Researcher: The target is methylated-DNA--protein-cysteine methyltransferase: MVAHTVVDSPVGPLTLVAQDGVLSGLYMTEQRYRPAEESFGARDASLFDDVVGQLAEYFAGTRTEFDVPLDLIGTPFQRSVWTALCAIPYGATMSYGELAAALGRPTAARAVGLANGHNPIGIIVPCHRVVGSGGDLTGYGGGIARKRQLLDFESQTPTLGLSVVAPG

The starting binder is a nanobody: EVQLVESGGGLVQPGGSLRLSCAASGYTFSNYATGWYRQAPGKGREFVAAIFELGTTFYADSVKGRFTISRDNSKNTVYLQMNSLRAEDTAVYYCAALTGDSPPRRYWGQGTQVTVSS

The two are predicted to dock like this:
């Protein structure tokens, strides 16, 4: 049974999808490879309380690792890439070549990049943490702006530079 | 059941050294990636260092050059060598392992206290 909810976030509305009660999708409004709306099933926010709480903590700067069961639907190669993404720490990045080498497939950087772009559970599986050599955010059209937004957010020492200074 | 047991914490003076160990036991003997996180009182848990199964390492900027993560597969153990310790390194240090299962699983240890104090 597929169900979904939509939650607000600093990067816009997020659509959360669960397959049989297990998180299987997280999509932004304008996202390459976003599934058709009809595939999200019925709206049921009650299935997502834990993950929504963790996302709230992440955007508040108090959570750097997610502890949510995931249903990663894809090919064995895709799943190996997405699993490896989960090991890239908050605030760090890895090049496509480095990730390929970490998977024991050092010549497969292009295939890794393609799998990265098909990540079904954005943010929680941190595909935004993989970049081109030299740090460039090249590729994937309209998704680059949000990728940069997430990277900029994570590169700040826990929101320390953004303080609310009330005028006297 | 996968269990992670940290050890090696303690009280140390600034400029001192400690070596933390994270021994894995249970069904899964080889972890895809293993890392160290720390949490100071009243603060969120922060990343310290990680090592992938094949040897790739990551370090937080705050510890780079002072801490070294390493792996001994024969003992199913990951180590964190912490040199040149500072007061701001005071925290509970947690070992975390990401298994290569499908779906992937992340396991946490119970933590070991590191206190750096004059």
């Amino acid at each position: 049974m597929v169900a979904h909810t939509v939650v607000d976030s600093p990067v816009g509305p997020l659509t959360l999808v669960a397959q049989d009660g297990v998180l299987s999708g997280l999509y932004m409004t304008e996202q390459r490879y976003r599934p058709a709306e009809e595939s999200f099933g019925a709206r049921d926010a009650s299935l997502f309380d834990d993950v929504v709480g963790q996302l709230a903590e992440y955007f508040a700067g108090t959570r750097t690792e997610f502890d949510v069961p995931l249903d990663l639907i894809g090919t064995p190669f895709q799943r190996s890439v997405w699993t490896a993404l989960c090991a890239i720490p908050y605030g760090a990045t890895m090049s496509y070549g480095e990730l390929a080498a970490a998977l024991g497939r050092p010549t497969a950087a292009r295939a890794v990049g393609l799998a990265n772009g098909h990540n079904p559970i954005g943010i929680i599986v941190p595909c935004h943490r993989v970049v081109g050599s030299g740090g460039d955010l090249t590729g994937y059209g309209g998704g680059i702006a949000r990728k940069r937004q997430l990277l900029d957010f994570e590169s700040q020492t826990p929101t320390l530079g953004l303080s609310v200074v009330a005028p006297g | 059941e996968v269990q992670l047991v940290e050890s090696g914490g303690g009280l140390v003076q600034p400029g001192g050294s400690l070596r933390l160990s994270c021994a894995a036991s249970g069904y899964t003997f080889s972890n895809y990636a293993t890392g160290w996180y720390r949490q100071a009182p009243g603060k969120g848990r922060e990343f310290v260092a990680a090592i992938f199964e094949l040897g790739t390492t990551f370090y937080a900027d705050s510890v780079k050059g002072r801490f070294t993560i390493s792996r001994d597969n024969s003992k199913n153990t990951v180590y964190l060598q912490m040199n040149s310790l500072r007061a701001e390194d005071t925290a509970v240090y947690y070992c975390a392992a990401l298994t290569g299962d499908s779906p992937p699983r992340r396991y946490w240890g119970q933590g070991t206290q590191v206190t750096v104090s004059s």

Both are numbered sequentially, without an antibody scheme. How does the binder sit?

Modeller: Its CDR2 sets F52 against target A87, M94 and A102, T56 against M94, and F58 against P89 and M94. In CDR3, L98 meets target C86 and A87, P104 meets L72 and T83, and R106 forms a salt bridge with E65 and a hydrogen bond to the C86 backbone. Framework Y37 hydrogen-bonds to target E65, framework F47 rests on P89, and Y32 in CDR1 touches target L103. Every structure and effect on binding here is computed, not measured.

Researcher: Binder F58 lies on target P89 and M94. What would you anticipate from F58Y?

Modeller: A predicted decline, with no reliable pose. The added hydroxyl may be costly to bury against those nonpolar residues.

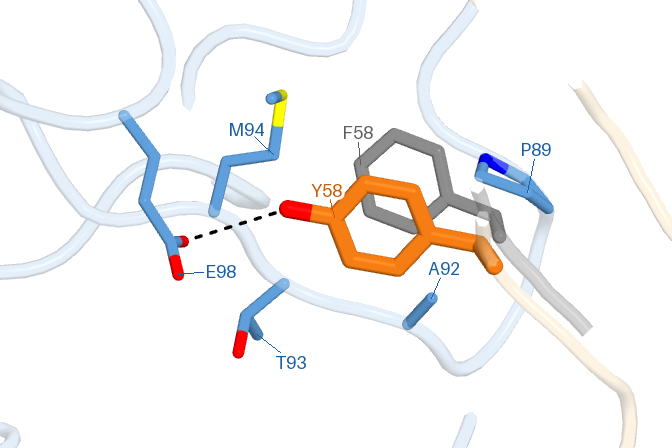
F58Y near target P89 and M94, with the old side chain gray, the new one orange and target residues blue. Only one of the repeated predictions is pictured each time, with dashes for its possible hydrogen bonds; the text goes by what most predictions agree on, which may be fewer bonds.

Researcher: Binder L54 grazes target A101 to G104, L98 contacts C86 and A87, T99 grazes T83, and P104 contacts L72 and T83. Do L54I, L98R, T99Y and P104K together strengthen predicted binding?

Modeller: No, it weakens, and the placement becomes uncertain. Putting charges on largely nonpolar patches could be responsible, but no replacement is isolated.

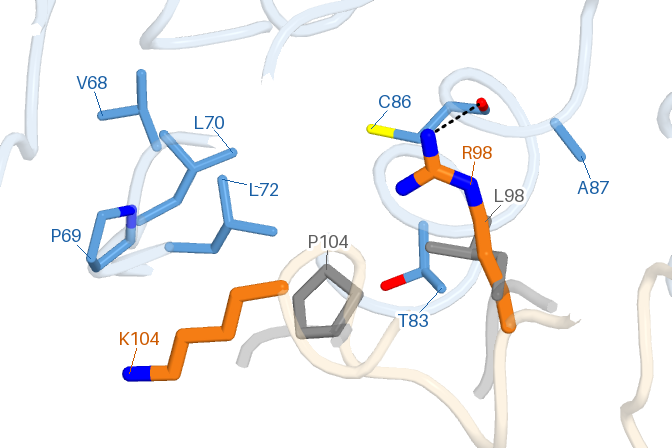
L98R and P104K near target L72, T83, C86 and A87.

Researcher: Binder A33, in CDR1, brushes target A87, while L54, F58 and L98 sit as before. True or false: A33T, L54M, F58N and L98I make a weaker predicted binder.

Modeller: True, and no dependable pose emerges. Losing the ring at 58 is one suspect among four replacements.

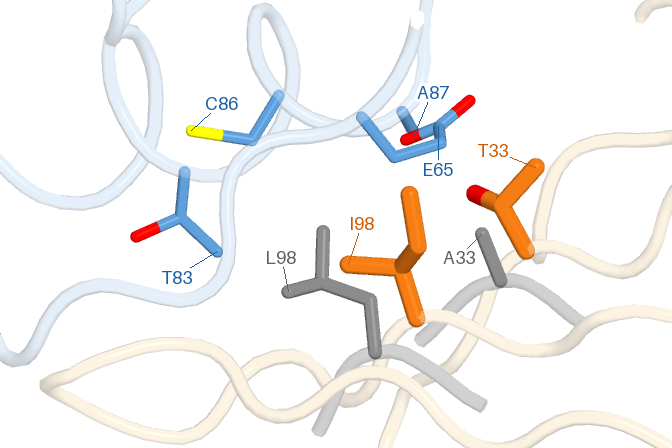
L98I and A33T near target T83, C86 and A87.

Researcher: Binder Y32 touches target L103. Evaluate Y32M: better, worse or equivalent?

Modeller: Better, as modelled, so this mutant becomes the parent sequence. Methionine keeps target L103 and adds T83 and A84, perhaps because its flexible chain settles against that helix in this pose.

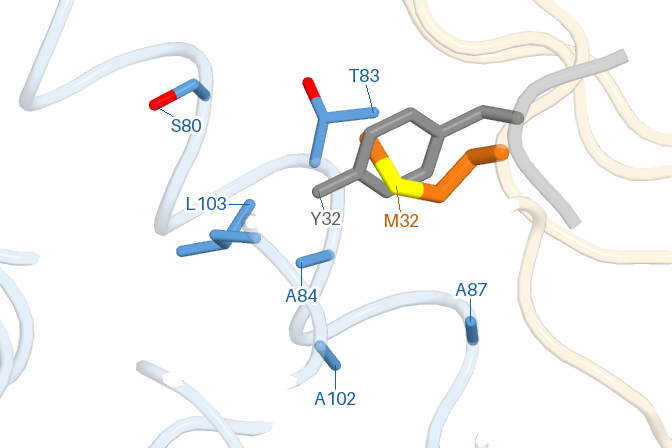
Y32M near target T83, A84 and L103.

Researcher: Binder A33 has only its light contact with target A87. What do you expect from A33F?

Modeller: A large predicted decline, without a trustworthy pose. A rigid ring may not fit so close to the target helix.

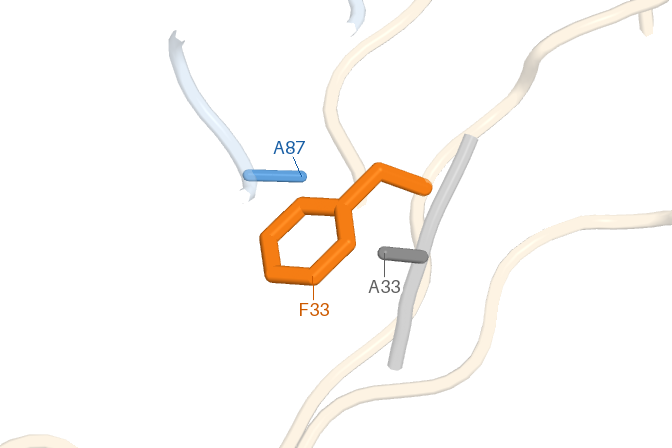
A33F beside target A87.

Researcher: Does A33Y, replacing that same alanine by target A87, improve predicted binding?

Modeller: No, it gets much weaker, again with no settled placement. The hydroxyl changes little, which suggests the ring is the difficulty.

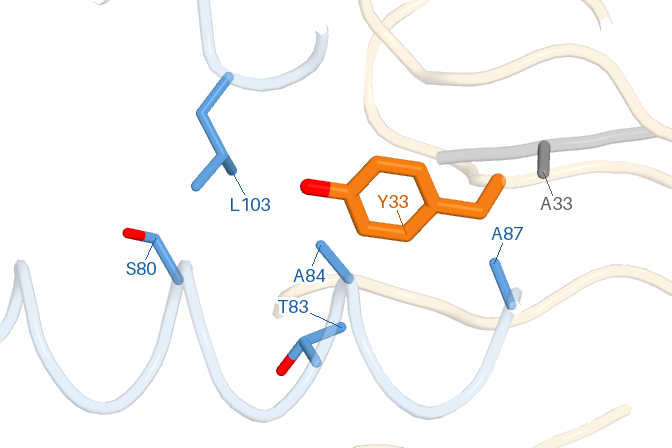
A33Y near target T83, A84 and A87.

Researcher: Binder A33 brushes target A87, L54 skims A101 to G104, D101 grazes T83, and Y59 has no steady partner. True or false: A33R, L54F, Y59W and D101E weaken predicted binding.

Modeller: False; it barely moves, and the parent sequence stays. The pose shifts: binder R33 meets target A84 and A87, F54 meets L103 and G104, and S102 gains R79, while M32 loses T83 and A84. W59 stays uninvolved and E101 still grazes T83. Gains and losses may cancel. Position 33 can apparently hold a long, flexible chain, at least in this company.

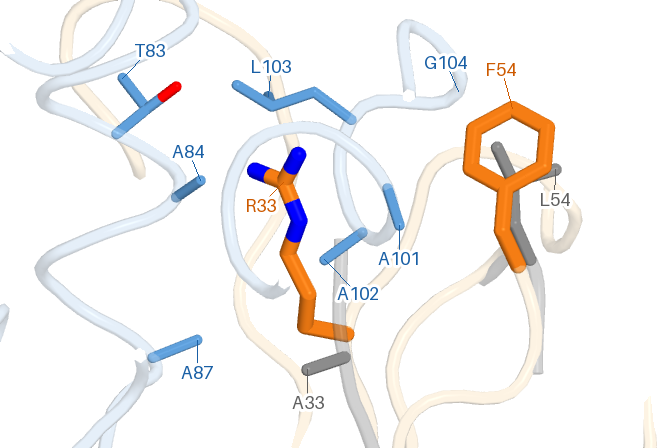
L54F and A33R near target A84, A87, L103 and G104.

Researcher: Binder R105, in CDR3, has no lasting target contact. Is R105D better, worse or equivalent?

Modeller: Worse, by prediction, and the pose moves. Aspartate finds no partner either, so contacts don't explain it. Repulsion from nearby target D67 is a possibility.

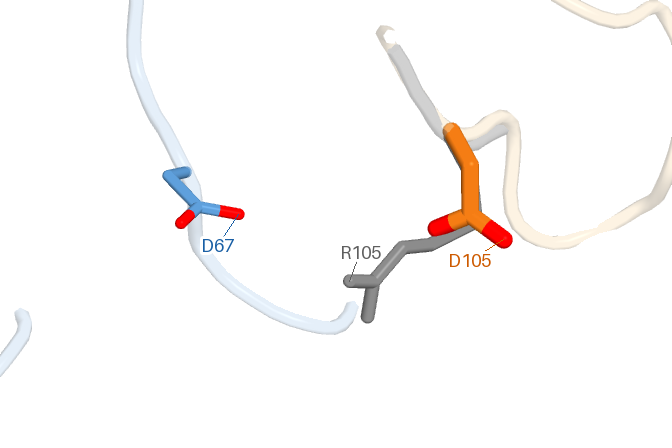
R105D near target D67.

Researcher: Binder F52 now covers target A84, A87, M94 and A102. T56 brushes M94 and A102, G100 brushes T83, and S102 brushes L72 and R79. What would F52S, T56A, G100D and S102D do?

Modeller: Predicted binding falls sharply, leaving no convincing pose. Serine would leave much of that nonpolar patch uncovered, though the other replacements may contribute.

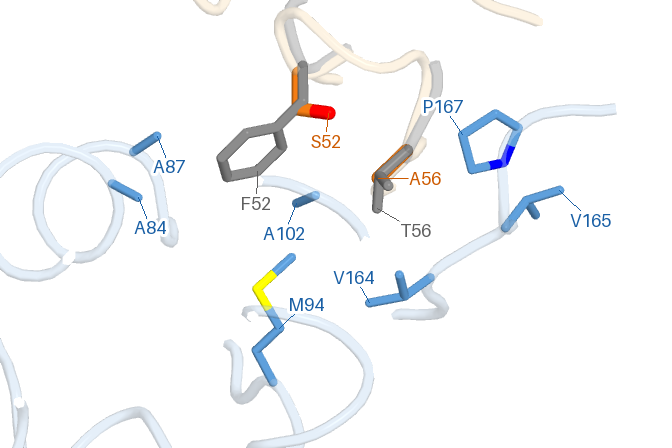
F52S and T56A, laid onto the parent sequence's pose, near target A84, A87, M94 and A102.

Researcher: Does F52R alone, over those same alanines and target M94, strengthen predicted binding?

Modeller: No, it becomes far weaker and cannot be placed reliably. Arginine has bulk, but its charge probably suits this greasy surface poorly.

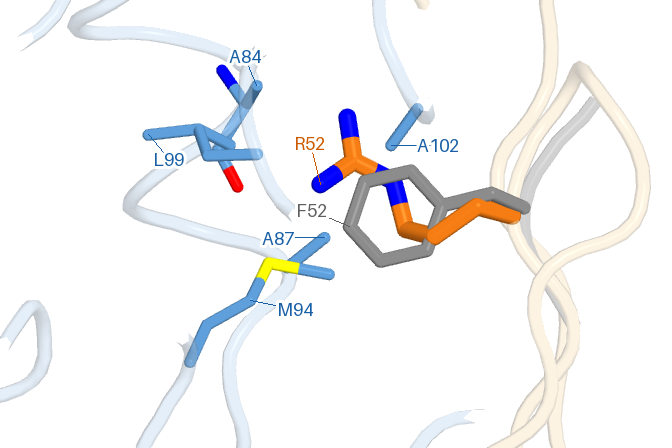
F52R, laid onto the parent sequence's pose, near target A84, A87, M94 and A102.

Researcher: Binder F58 still rests on target P89 and M94. True or false: F58T weakens predicted binding.

Modeller: True, by a wide margin, and the pose is unresolved. Threonine is probably too short and polar to cover them. Together with tyrosine's result, that suggests a need for a large, wholly nonpolar side chain.

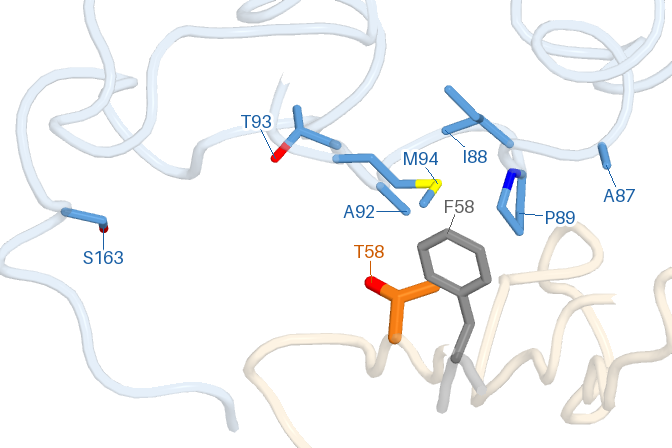
F58T near target P89, A92 and M94.

Researcher: Binder P104 contacts target L72 and T83. How do you rate P104L?

Modeller: A far better predicted binder, and the new parent sequence. Leucine keeps those contacts, adds target L70 and C86, and forms a backbone-to-backbone hydrogen bond with L70. Unlike proline, it has a backbone NH to donate, which may matter alongside the fuller packing. Binder P103 and R105 also gain target P69, although F52 loses M94.

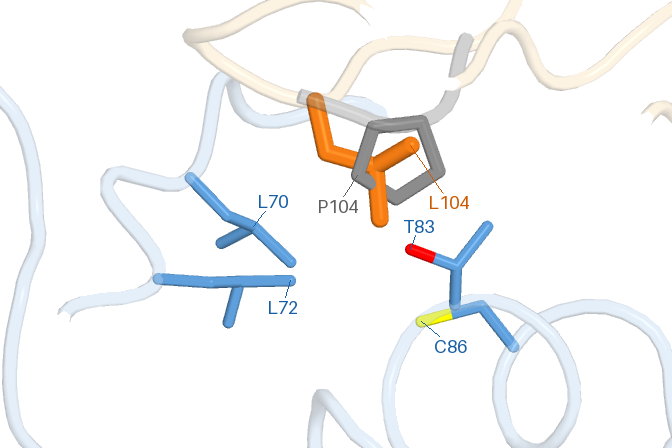
P104L near target L70, L72, T83 and C86.

Researcher: Binder G100, in CDR3, now makes no steady contact. What do you anticipate from G100L?

Modeller: Essentially no predicted change, so it is not carried forward. Leucine reaches target S80 and T83, and binder M32 picks up target S80 and L103. Burying leucine against small polar residues may simply offer little.

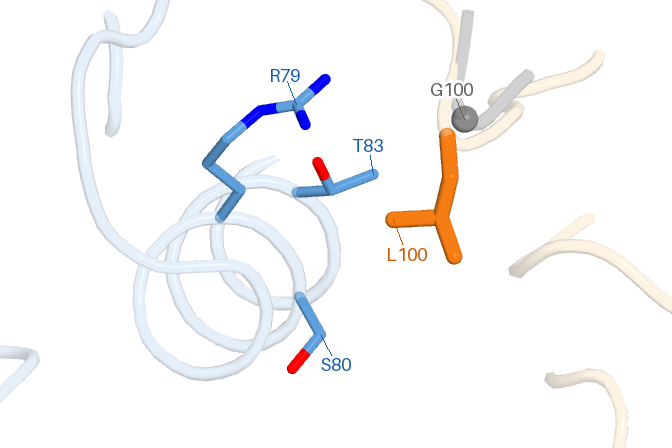
G100L near target S80 and T83.

Researcher: Binder R106 pairs with target E65 and hydrogen-bonds to the C86 backbone. Does R106D strengthen predicted binding?

Modeller: No, it drops steeply. The pose shifts, both interactions vanish, and aspartate only grazes target F66. A negative charge near E65 probably turns attraction into repulsion.

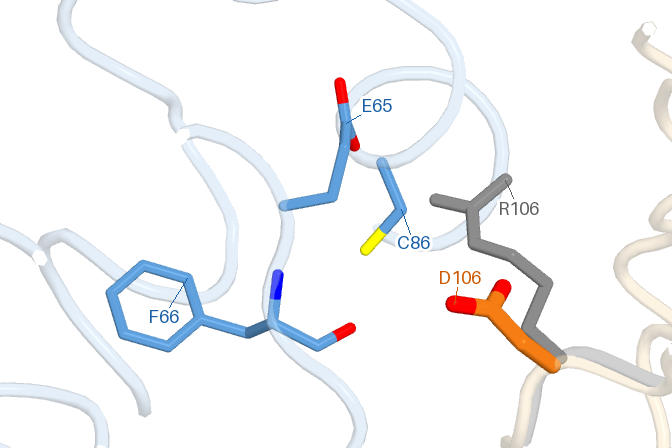
R106D near target E65, F66 and C86.

Researcher: In the current parent sequence, N31, M32 and E53 lack steady contacts, and P103 lies on target P69. True or false: N31D, M32Y, E53Q and P103L weaken predicted binding.

Modeller: False, it strengthens, and this mutant is kept. In a shifted pose, binder L103 packs against target V22 and D71, the restored Y32 meets T83, Q53 brushes target A102 and L103, and D31 stays free. Binder F52 regains target M94, while L98 loses A87, L104 loses C86, and R106 loses its bond to the C86 backbone. Leucine's reach to V22 may help, but the credit cannot be divided. Methionine's earlier advantage at 32 may have depended on the earlier pose.

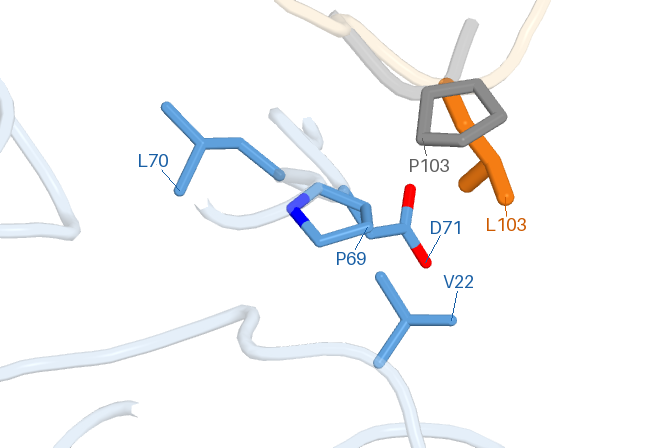
P103L near target V22, P69 and D71.

Researcher: Which design is best overall?

Modeller: That last mutant, which is predicted to bind far better than the start and has a confidently modelled interface. It carries N31D, E53Q, P103L and P104L, with position 32 back to tyrosine: EVQLVESGGGLVQPGGSLRLSCAASGYTFSDYATGWYRQAPGKGREFVAAIFQLGTTFYADSVKGRFTISRDNSKNTVYLQMNSLRAEDTAVYYCAALTGDSLLRRYWGQGTQVTVSS

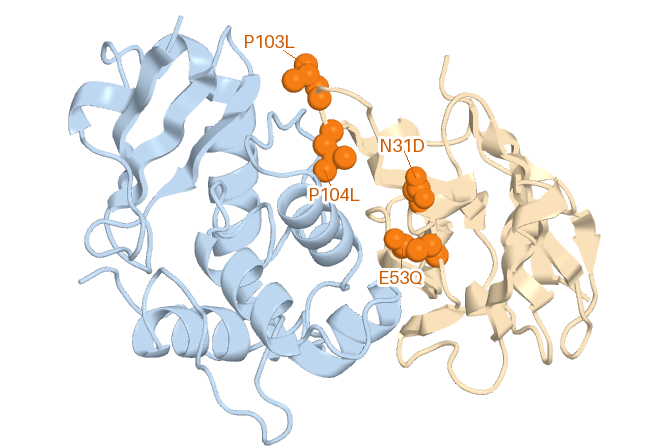
The final complex, with the target pale blue, the binder pale orange and side chains that differ from the start as orange spheres.

Researcher: What does this target want from a binder?

Modeller: The predictions favor phenylalanine at binder 52, over target A84, A87, M94 and A102, and at 58, over P89, A92 and M94. They favor leucine at 104, packing against target L70, L72 and T83 with a backbone bond to L70, and arginine at 106, pairing with E65 and now bonding to the F66 backbone. Binder Y37, F47, L98 and L103 complete the main interface, though their separate contributions are untested.

They disfavor small or charged residues at 52, polar groups at 58, aromatic rings at 33, and aspartate at 105 or 106. Extra contacts alone, as with leucine at 100, need not improve predicted binding.